Scientist: The target is the toxin CcdB from Alphaproteobacteria: MAALDIHANPEPRTRGAMPYVIELQANLLSDLNTRLVAPLAPARLYKGAIPHLNPVIDIAGEPHVLLTHQMAALPARLFAAPPVANAEEHRYEIVAAVDFLVTGI

The starting nanobody, numbered sequentially along its chain, is: QVQLVESGGGSVQAGGSLRLSCAASGTTSNIHAMGWFRQAPGKEREGVAALFKGFDRTYYADSVKGRFTVSLDNAKNTVYLQMNSLKPEDTALYYCAALDGLVDPALFEKYVDYWGQGTQVTVSA

Here is the predicted structure of the unmutated complex.
């Protein structure tokens, strides 16, 4: 199963503005020592979201903007704790956002 | 409601230094970006330096890198621009800017919510 697990942002300096990150890396690749993630910002705070690139994900009843263009690789050990949510219901939108980032289509 | 009050402008000879201040007052809790823009006569306004607190990043225009430093005093809600090694080309009206919320750094100018009135910096040869 591809990830899409949502975790608390492990970086304290940015956690106040971006409380969560989402794993974009497929479960098949879980033996790697890094995880590709992107941050999630509360929709009420984020301005200038780009259609298709920055889809909205509901987390605990609150809308968040996926900052697809701000992907980063983090150490896999940071994701040992259970996720707080999973974005499976948004899979097609998230995959389309990654495709758009990479291809422009 | 946020008000920005600028100070520190003036005249200086080339090679000199100035420090600009911009004090923010009011409902500042969601201000995640603050920075400085400038406009010289006959030129378009350009970004100079900015702090993006929500992303823990600073940004500088290429023309000022290594000479200018932007910093923030959180206790006073005041952003500073330390300008060293000033050149006549730095002569401009300098504006403080602030944004309520988060924005991609590339879009900061487009979404600025609050502008200061500007403070003149004049650098003579």
């Amino acid at each position: 199963m591809a990830a899409l697990d949502i975790h608390a942002n492990p970086e304290p300096r940015t956690r106040g503005a971006m409380p969560y990150v989402i794993e974009l890396q497929a479960n098949l690749l879980s033996d790697l020592n890094t995880r590709l993630v992107a941050p999630l910002a509360p929709a009420r705070l984020y301005k200038g979201a780009i259609p298709h690139l920055n889809p909205v994900i509901d987390i605990a009843g609150e809308p968040h903007v996926l900052l697809t263009h701000q992907m980063a690789a983090l150490p896999a050990r940071l994701f040992a704790a259970p996720p707080v949510a999973n974005a499976e219901e948004h899979r097609y939108e998230i995959v389309a956002a990654v495709d758009f980032l990479v291809t422009g289509i | 409601q946020v008000q920005l009050v600028e100070s520190g402008g003036g005249s200086v000879q080339a090679g000199g230094s100035l420090r600009l201040s911009c004090a923010a007052s009011g409902t500042t809790s969601n201000i995640h970006a603050m920075g400085w823009f400038r406009q010289a006569p006959g030129k378009e306004r350009e970004g100079v330096a900015a702090l993006f607190k929500g992303f823990d990043r600073t940004y500088y225009a290429d023309s000022v890198k290594g000479r200018f430093t932007v910093s923030l005093d959180n206790a006073k809600n005041t952003v500073y621009l330390q300008m060293n090694s000033l050149k006549p080309e730095d002569t401009a009206l300098y504006y403080c800017a602030a944004l309520d919320g988060l924005v991609d750094p590339a879009l900061f100018e487009k979404y600025v919510d609050y502008w200061g009135q500007g403070t003149q910096v004049t650098v003579s040869a």

Colleague: All structures and changes in binding here are computed predictions, not measurements.

Scientist: What happens with N30→S in the binder's CDR1 together with G54→S in CDR2? N30 grazes the target's L45, and G54 lightly touches its T14, A17 and M18.

Colleague: The pair is predicted to weaken binding greatly, and no reliable bound arrangement emerges. Glycine may fit where a side chain cannot, but either substitution could be responsible.

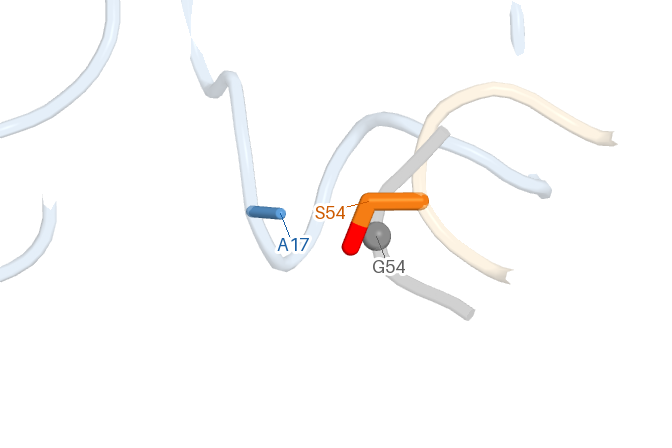
G54→S beside the target's A17, with the old side chain gray, the new one orange and target residues blue. Dashes in these pictures mark polar contacts in a single prediction; the discussion ignores those that don't recur across predictions.

Scientist: Suppose we take N30→T with L99→Q in CDR3. The old residues only brush the target's L45 and K47, respectively.

Colleague: The modelled interface deteriorates. Neither new residue keeps a consistent contact, and the binder's Y111 leaves the target's K47, although its D104 gains a hydrogen bond to the target's Q70. Weaker packing around K47 may be the cost, with the blame undivided between the substitutions.

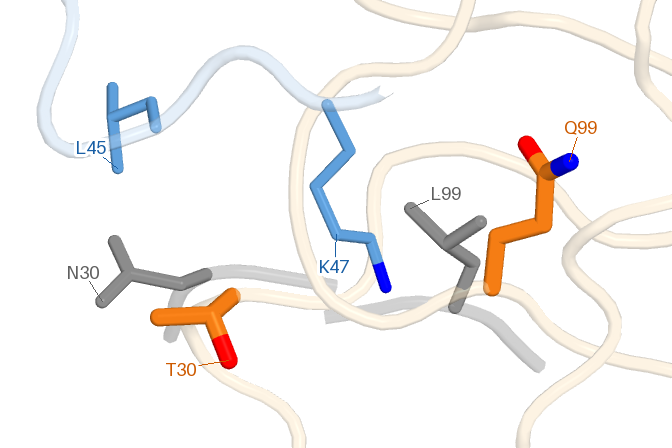
N30→T and L99→Q with the target's L45 and K47.

Scientist: And L99→D alone, putting a negative charge where leucine skims the target's K47?

Colleague: That is predicted to diminish binding. Yet D99 lies against K47 and forms a salt bridge with it, while the binder's D104 bonds to the target's Q70 and its L107 settles against G48. These gains don't explain the result. Possibly stripping water from another carboxylate costs too much, with the binder's D100 and D113 already engaging that lysine.

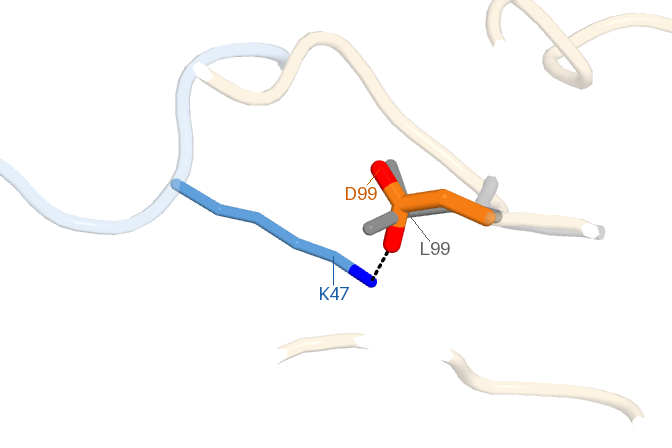
L99→D next to the target's K47.

Scientist: How about D56→E in CDR2 with L107→E in CDR3? D56 rests against the target's R13 in a salt bridge, and L107 just reaches its G48.

Colleague: Predicted binding weakens. E56 keeps the R13 interactions and adds contact with the target's T14, but it also comes close to the target's negatively charged E11. E107 has no lasting contact. Repulsion from the longer acid is plausible, though losing the leucine could matter too.

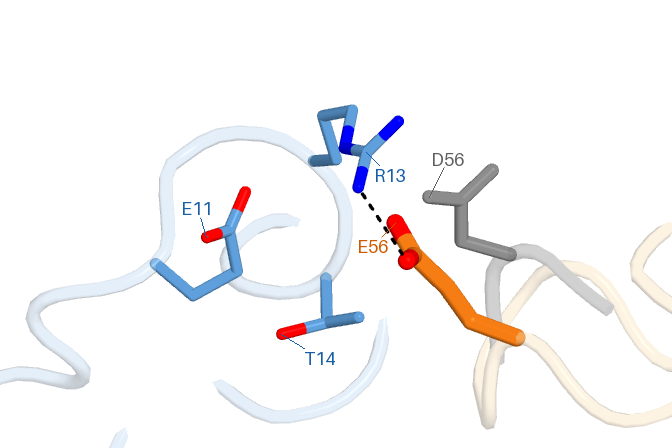
D56→E among the target's E11, R13 and T14.

Scientist: What if G54→S comes with Y111→S in CDR3? The glycine sits lightly by the target's T14, A17 and M18, while the tyrosine lies against K47 and G48.

Colleague: The modelled interface deteriorates sharply, leaving the nanobody without a dependable placement. Serine cannot cover the surface an aromatic ring does. However, both variants containing G54→S fare very poorly, so the tyrosine's contribution is uncertain.

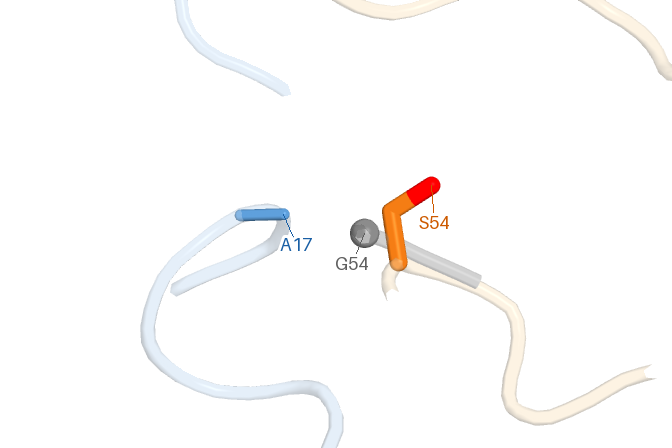
G54→S near the target's A17.

Scientist: Does L107→I change anything? That leucine has only a glancing contact with the target's G48.

Colleague: It is predicted to diminish binding. Isoleucine grazes G48 just as leucine does, and the binder's H32 gains contact with the target's A17, so the contacts offer no explanation. Branching closer to the backbone might suit this part of CDR3 less well.

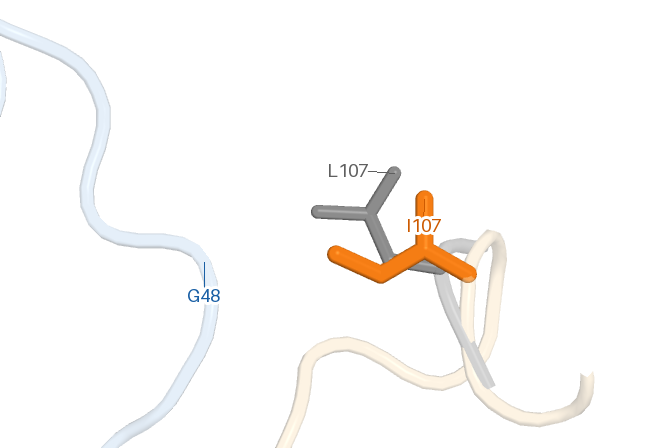
L107→I beside the target's G48.

Scientist: Consider L102→Y with D104→G, both in CDR3. L102 nestles against the target's A17, L45 and Y46, with backbone-to-backbone hydrogen bonds to L45 and K47. D104 hydrogen-bonds to the target's H69.

Colleague: Together they are predicted to weaken binding severely, and no trustworthy complex forms in the model. Tyrosine may be too large for the leucine's space, while glycine removes a hydrogen-bonding side chain and loosens the loop. Either or both could matter.

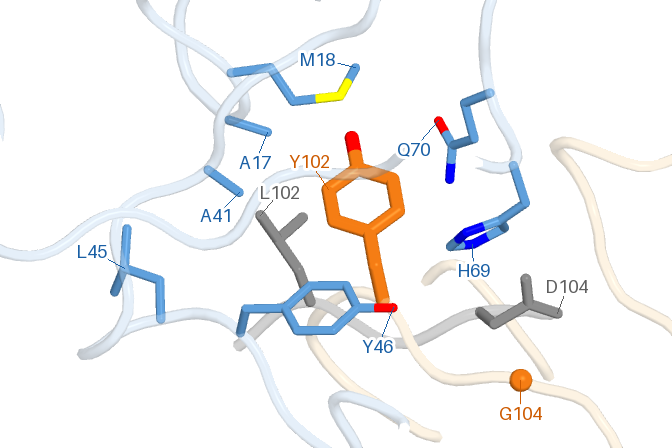
L102→Y and D104→G with the target's A17, M18, A41, L45, Y46, H69 and Q70.

Scientist: What does L99→V do, shortening the leucine that brushes the target's K47?

Colleague: It is predicted to boost binding, and this variant becomes the best design so far. V99 sits against K47, the binder's H32 meets the target's A17, and its D104 adds hydrogen bonds to the target's Y46 and Q70. A compact nonpolar side chain probably fits the lysine's hydrocarbon stem and lets the surrounding loops settle.

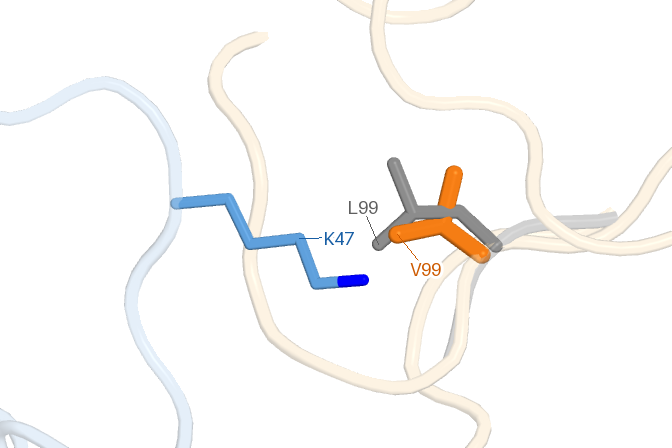
L99→V next to the target's K47.

Scientist: With V99 in place, what about L102→P? Here the leucine contacts the target's A17, M18 and Y46, and its backbone still pairs with L45 and K47.

Colleague: The modelled interface deteriorates drastically, with no convincing bound position. Proline has no backbone amide hydrogen to donate and restricts the chain's shape, so it likely disrupts that pairing.

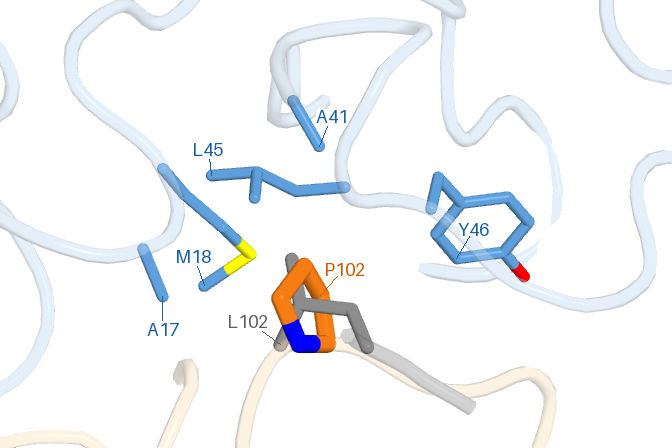
L102→P with the target's A17, M18, A41, L45 and Y46.

Scientist: And V99→Y, putting an aromatic ring where valine meets the target's K47?

Colleague: That substitution is predicted to diminish binding greatly. Y99 finds no stable partner on the target. The binder's D104 gains packing against the target's Y46, but its N30 loses L45 and its H32 loses A17. The bulky ring may displace CDR1, which fits a preference for something small and nonpolar at 99.

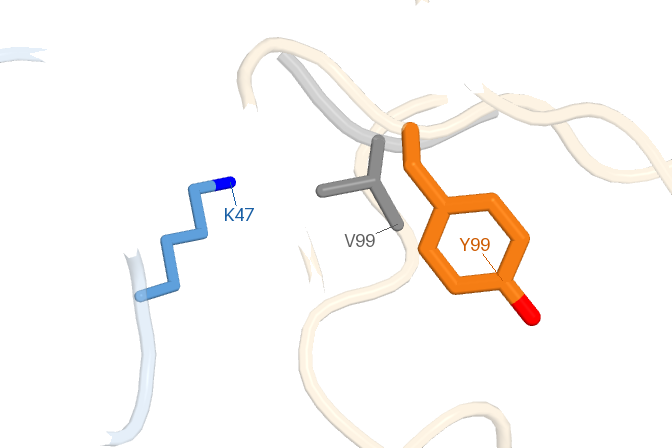
V99→Y near the target's K47.

Scientist: Take G54→S with F55→Y in CDR2. G54 skims the target's T14, A17 and M18, and F55 lies against its M18, L67 and Q70.

Colleague: Predicted binding weakens by a large margin. S54 keeps the light contacts, and Y55 keeps M18 and Q70 but loses L67. Farther off, the binder's V99 leaves the target's K47, and its D104 loses the bonds to Y46 and Q70. The added hydroxyls may shift the whole nanobody. G54→S is common to three very poor variants, which makes it suspect, though it never appears alone.

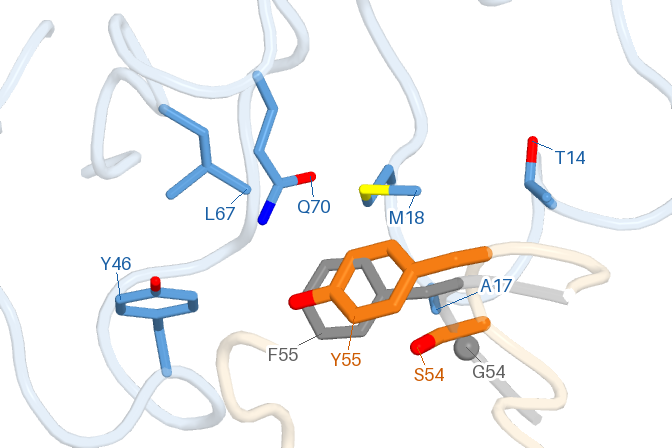
G54→S and F55→Y with the target's T14, A17, M18, Y46, L67 and Q70.

Scientist: How does N30→D fare with L102→I? In the best design so far, N30 rests against the target's L45, while L102 contacts A17, M18 and Y46 and pairs its backbone with L45 and K47.

Colleague: The modelled interface improves, so both substitutions carry forward. D30 keeps L45 and adds a salt bridge to the target's R44. I102 preserves the backbone bonds and trades M18 for L45, while the binder's D104 loses its bond to the target's Q70. The new charge pair and the reshaped hydrophobic fit are both plausible causes, and this variant can't separate them.

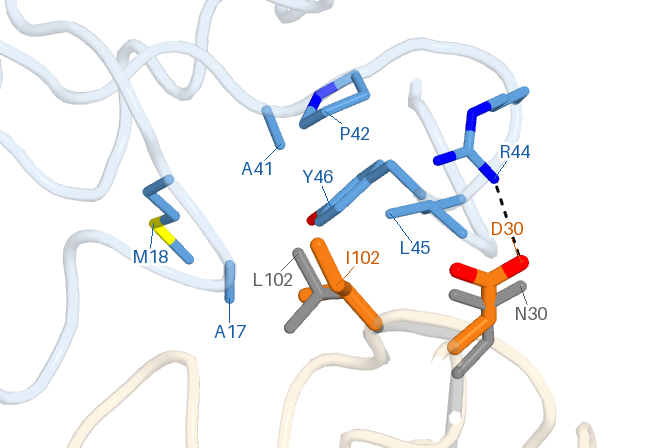
N30→D and L102→I with the target's A17, M18, A41, P42, R44, L45 and Y46.

Scientist: What about G101→T in CDR3, where glycine makes faint contact with the target's L45 and K47?

Colleague: It is predicted to weaken binding dramatically, and the model cannot place the nanobody with confidence. Position 101 lies between the binder's D100 and I102, both hydrogen-bonded to the target's backbone. A side chain may crowd that close approach or disfavor the bend it needs.

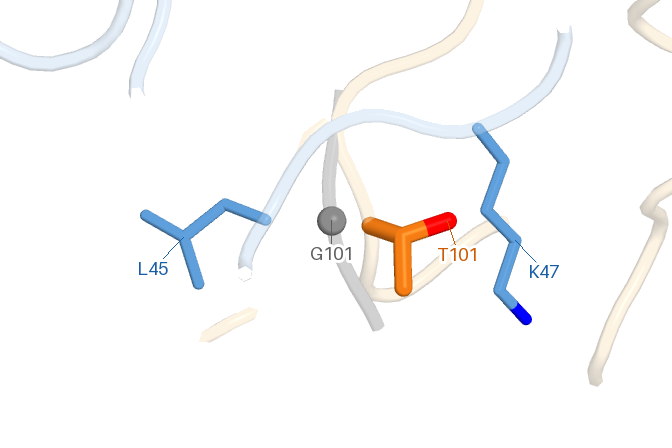
G101→T beside the target's L45 and K47.

Scientist: And A106→G, at a CDR3 position with no persistent target contact?

Colleague: This one is predicted to strengthen binding and becomes the best design so far. G106 has no regular contact either, so contacts don't account for the gain. Glycine's backbone freedom might help the loop adopt its bound shape.

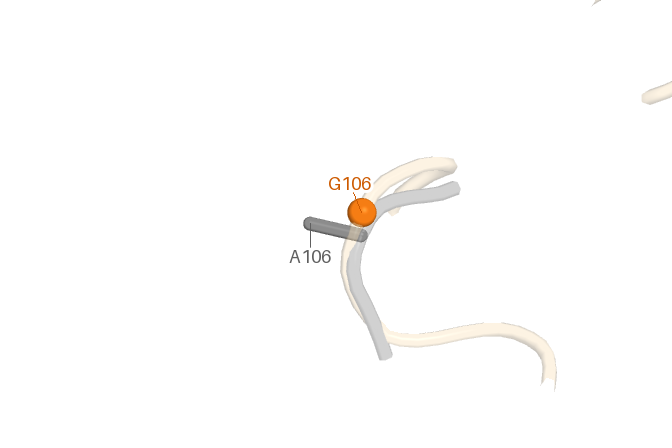
A106→G, with no target residue close enough to be drawn.

Scientist: Building on that, how does Y111→E do? It offers a negative charge where the ring covers the target's K47 and G48.

Colleague: The modelled interface deteriorates. E111 still touches K47 and makes a hydrogen bond with it involving the backbone, but forms no salt bridge and loses G48. The ring's broad surface seems more useful here than another acid.

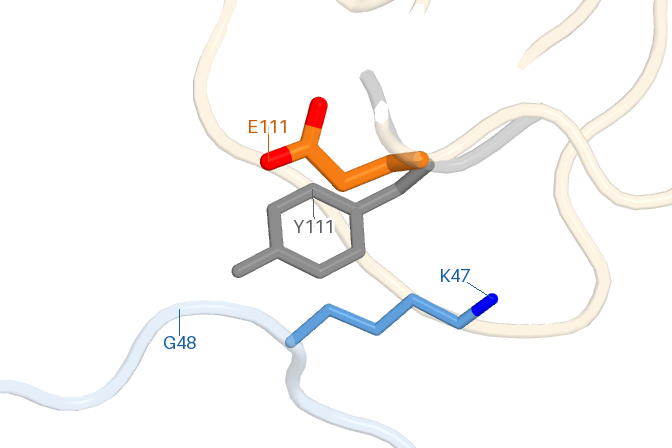
Y111→E with the target's K47 and G48.

Scientist: What of G101→A, adding only a methyl where glycine grazes the target's L45 and K47?

Colleague: Even that is predicted to diminish binding steeply. A101 presses against K47, but the binder's V99 loses its contact with that lysine, D100 loses its bond to the lysine's backbone, and D30 loses the salt bridge to the target's R44. The methyl probably props the surfaces apart, consistent with the threonine result.

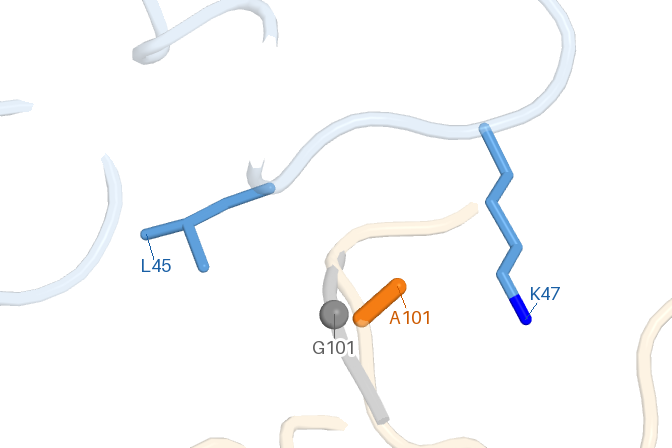
G101→A next to the target's L45 and K47.

Scientist: And D100→L with G101→V? D100 hydrogen-bonds to the backbone of the target's K47, and G101 lightly touches L45 and K47.

Colleague: A large loss of binding is predicted, with no credible docked structure. Leucine's side chain cannot hydrogen-bond, and valine adds bulk where alanine already seems too big. The substitution at 101 could be enough, so the importance of D100 remains unresolved.

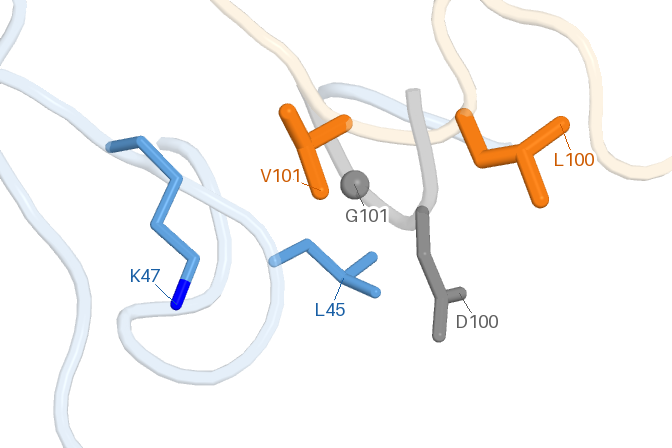
D100→L and G101→V with the target's L45 and K47.

Scientist: Which design comes out best overall?

Colleague: The one carrying N30→D, L99→V, L102→I and A106→G. It is predicted to bind far more strongly than the start, with a confidently modelled interface. Its sequence is: QVQLVESGGGSVQAGGSLRLSCAASGTTSDIHAMGWFRQAPGKEREGVAALFKGFDRTYYADSVKGRFTVSLDNAKNTVYLQMNSLKPEDTALYYCAAVDGIVDPGLFEKYVDYWGQGTQVTVSA

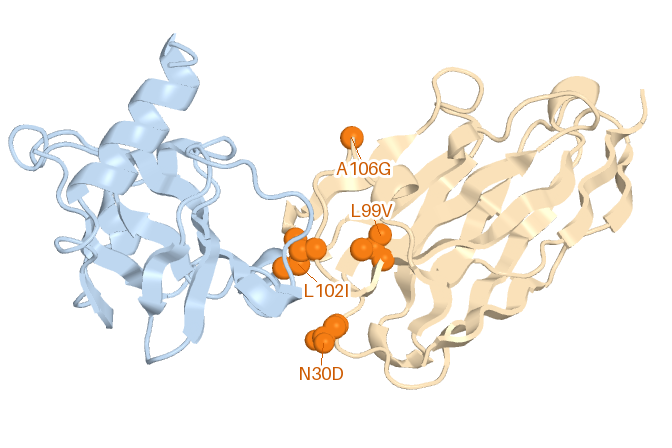
The whole final complex, with the target pale blue, the binder pale orange and side chains that differ from the start as orange spheres.

Scientist: So what does this target want from a binder?

Colleague: The predictions favor a CDR3 fitted closely along the target's L45 to G48. That means a compact nonpolar valine at binder position 99, glycine at 101, and an aliphatic residue such as isoleucine at 102, whose backbone pairs with the target's L45 and K47. The binder's D100 and D113 engage K47 through a hydrogen bond and a salt bridge, Y111 covers K47 and G48, and D104 bonds to Y46 and H69. Glycine at 106 and leucine at 107 are preferred for reasons the contacts leave unclear.

Around that core, the favored design pairs short acids, D30 and D56, with the target's R44 and R13. Its F55 lies against the target's M18, L67 and Q70, its H32 meets A17, and its R57 hydrogen-bonds to Q70.

The predictions argue against adding a side chain at binder position 101, proline at 102, a large ring at 99, and acids at 99 or 111, however inviting the target's K47 looks. With less certainty, since these substitutions come only in pairs, they also discourage serine at 54, tyrosine at 102, and a longer acid at 56 near the target's E11.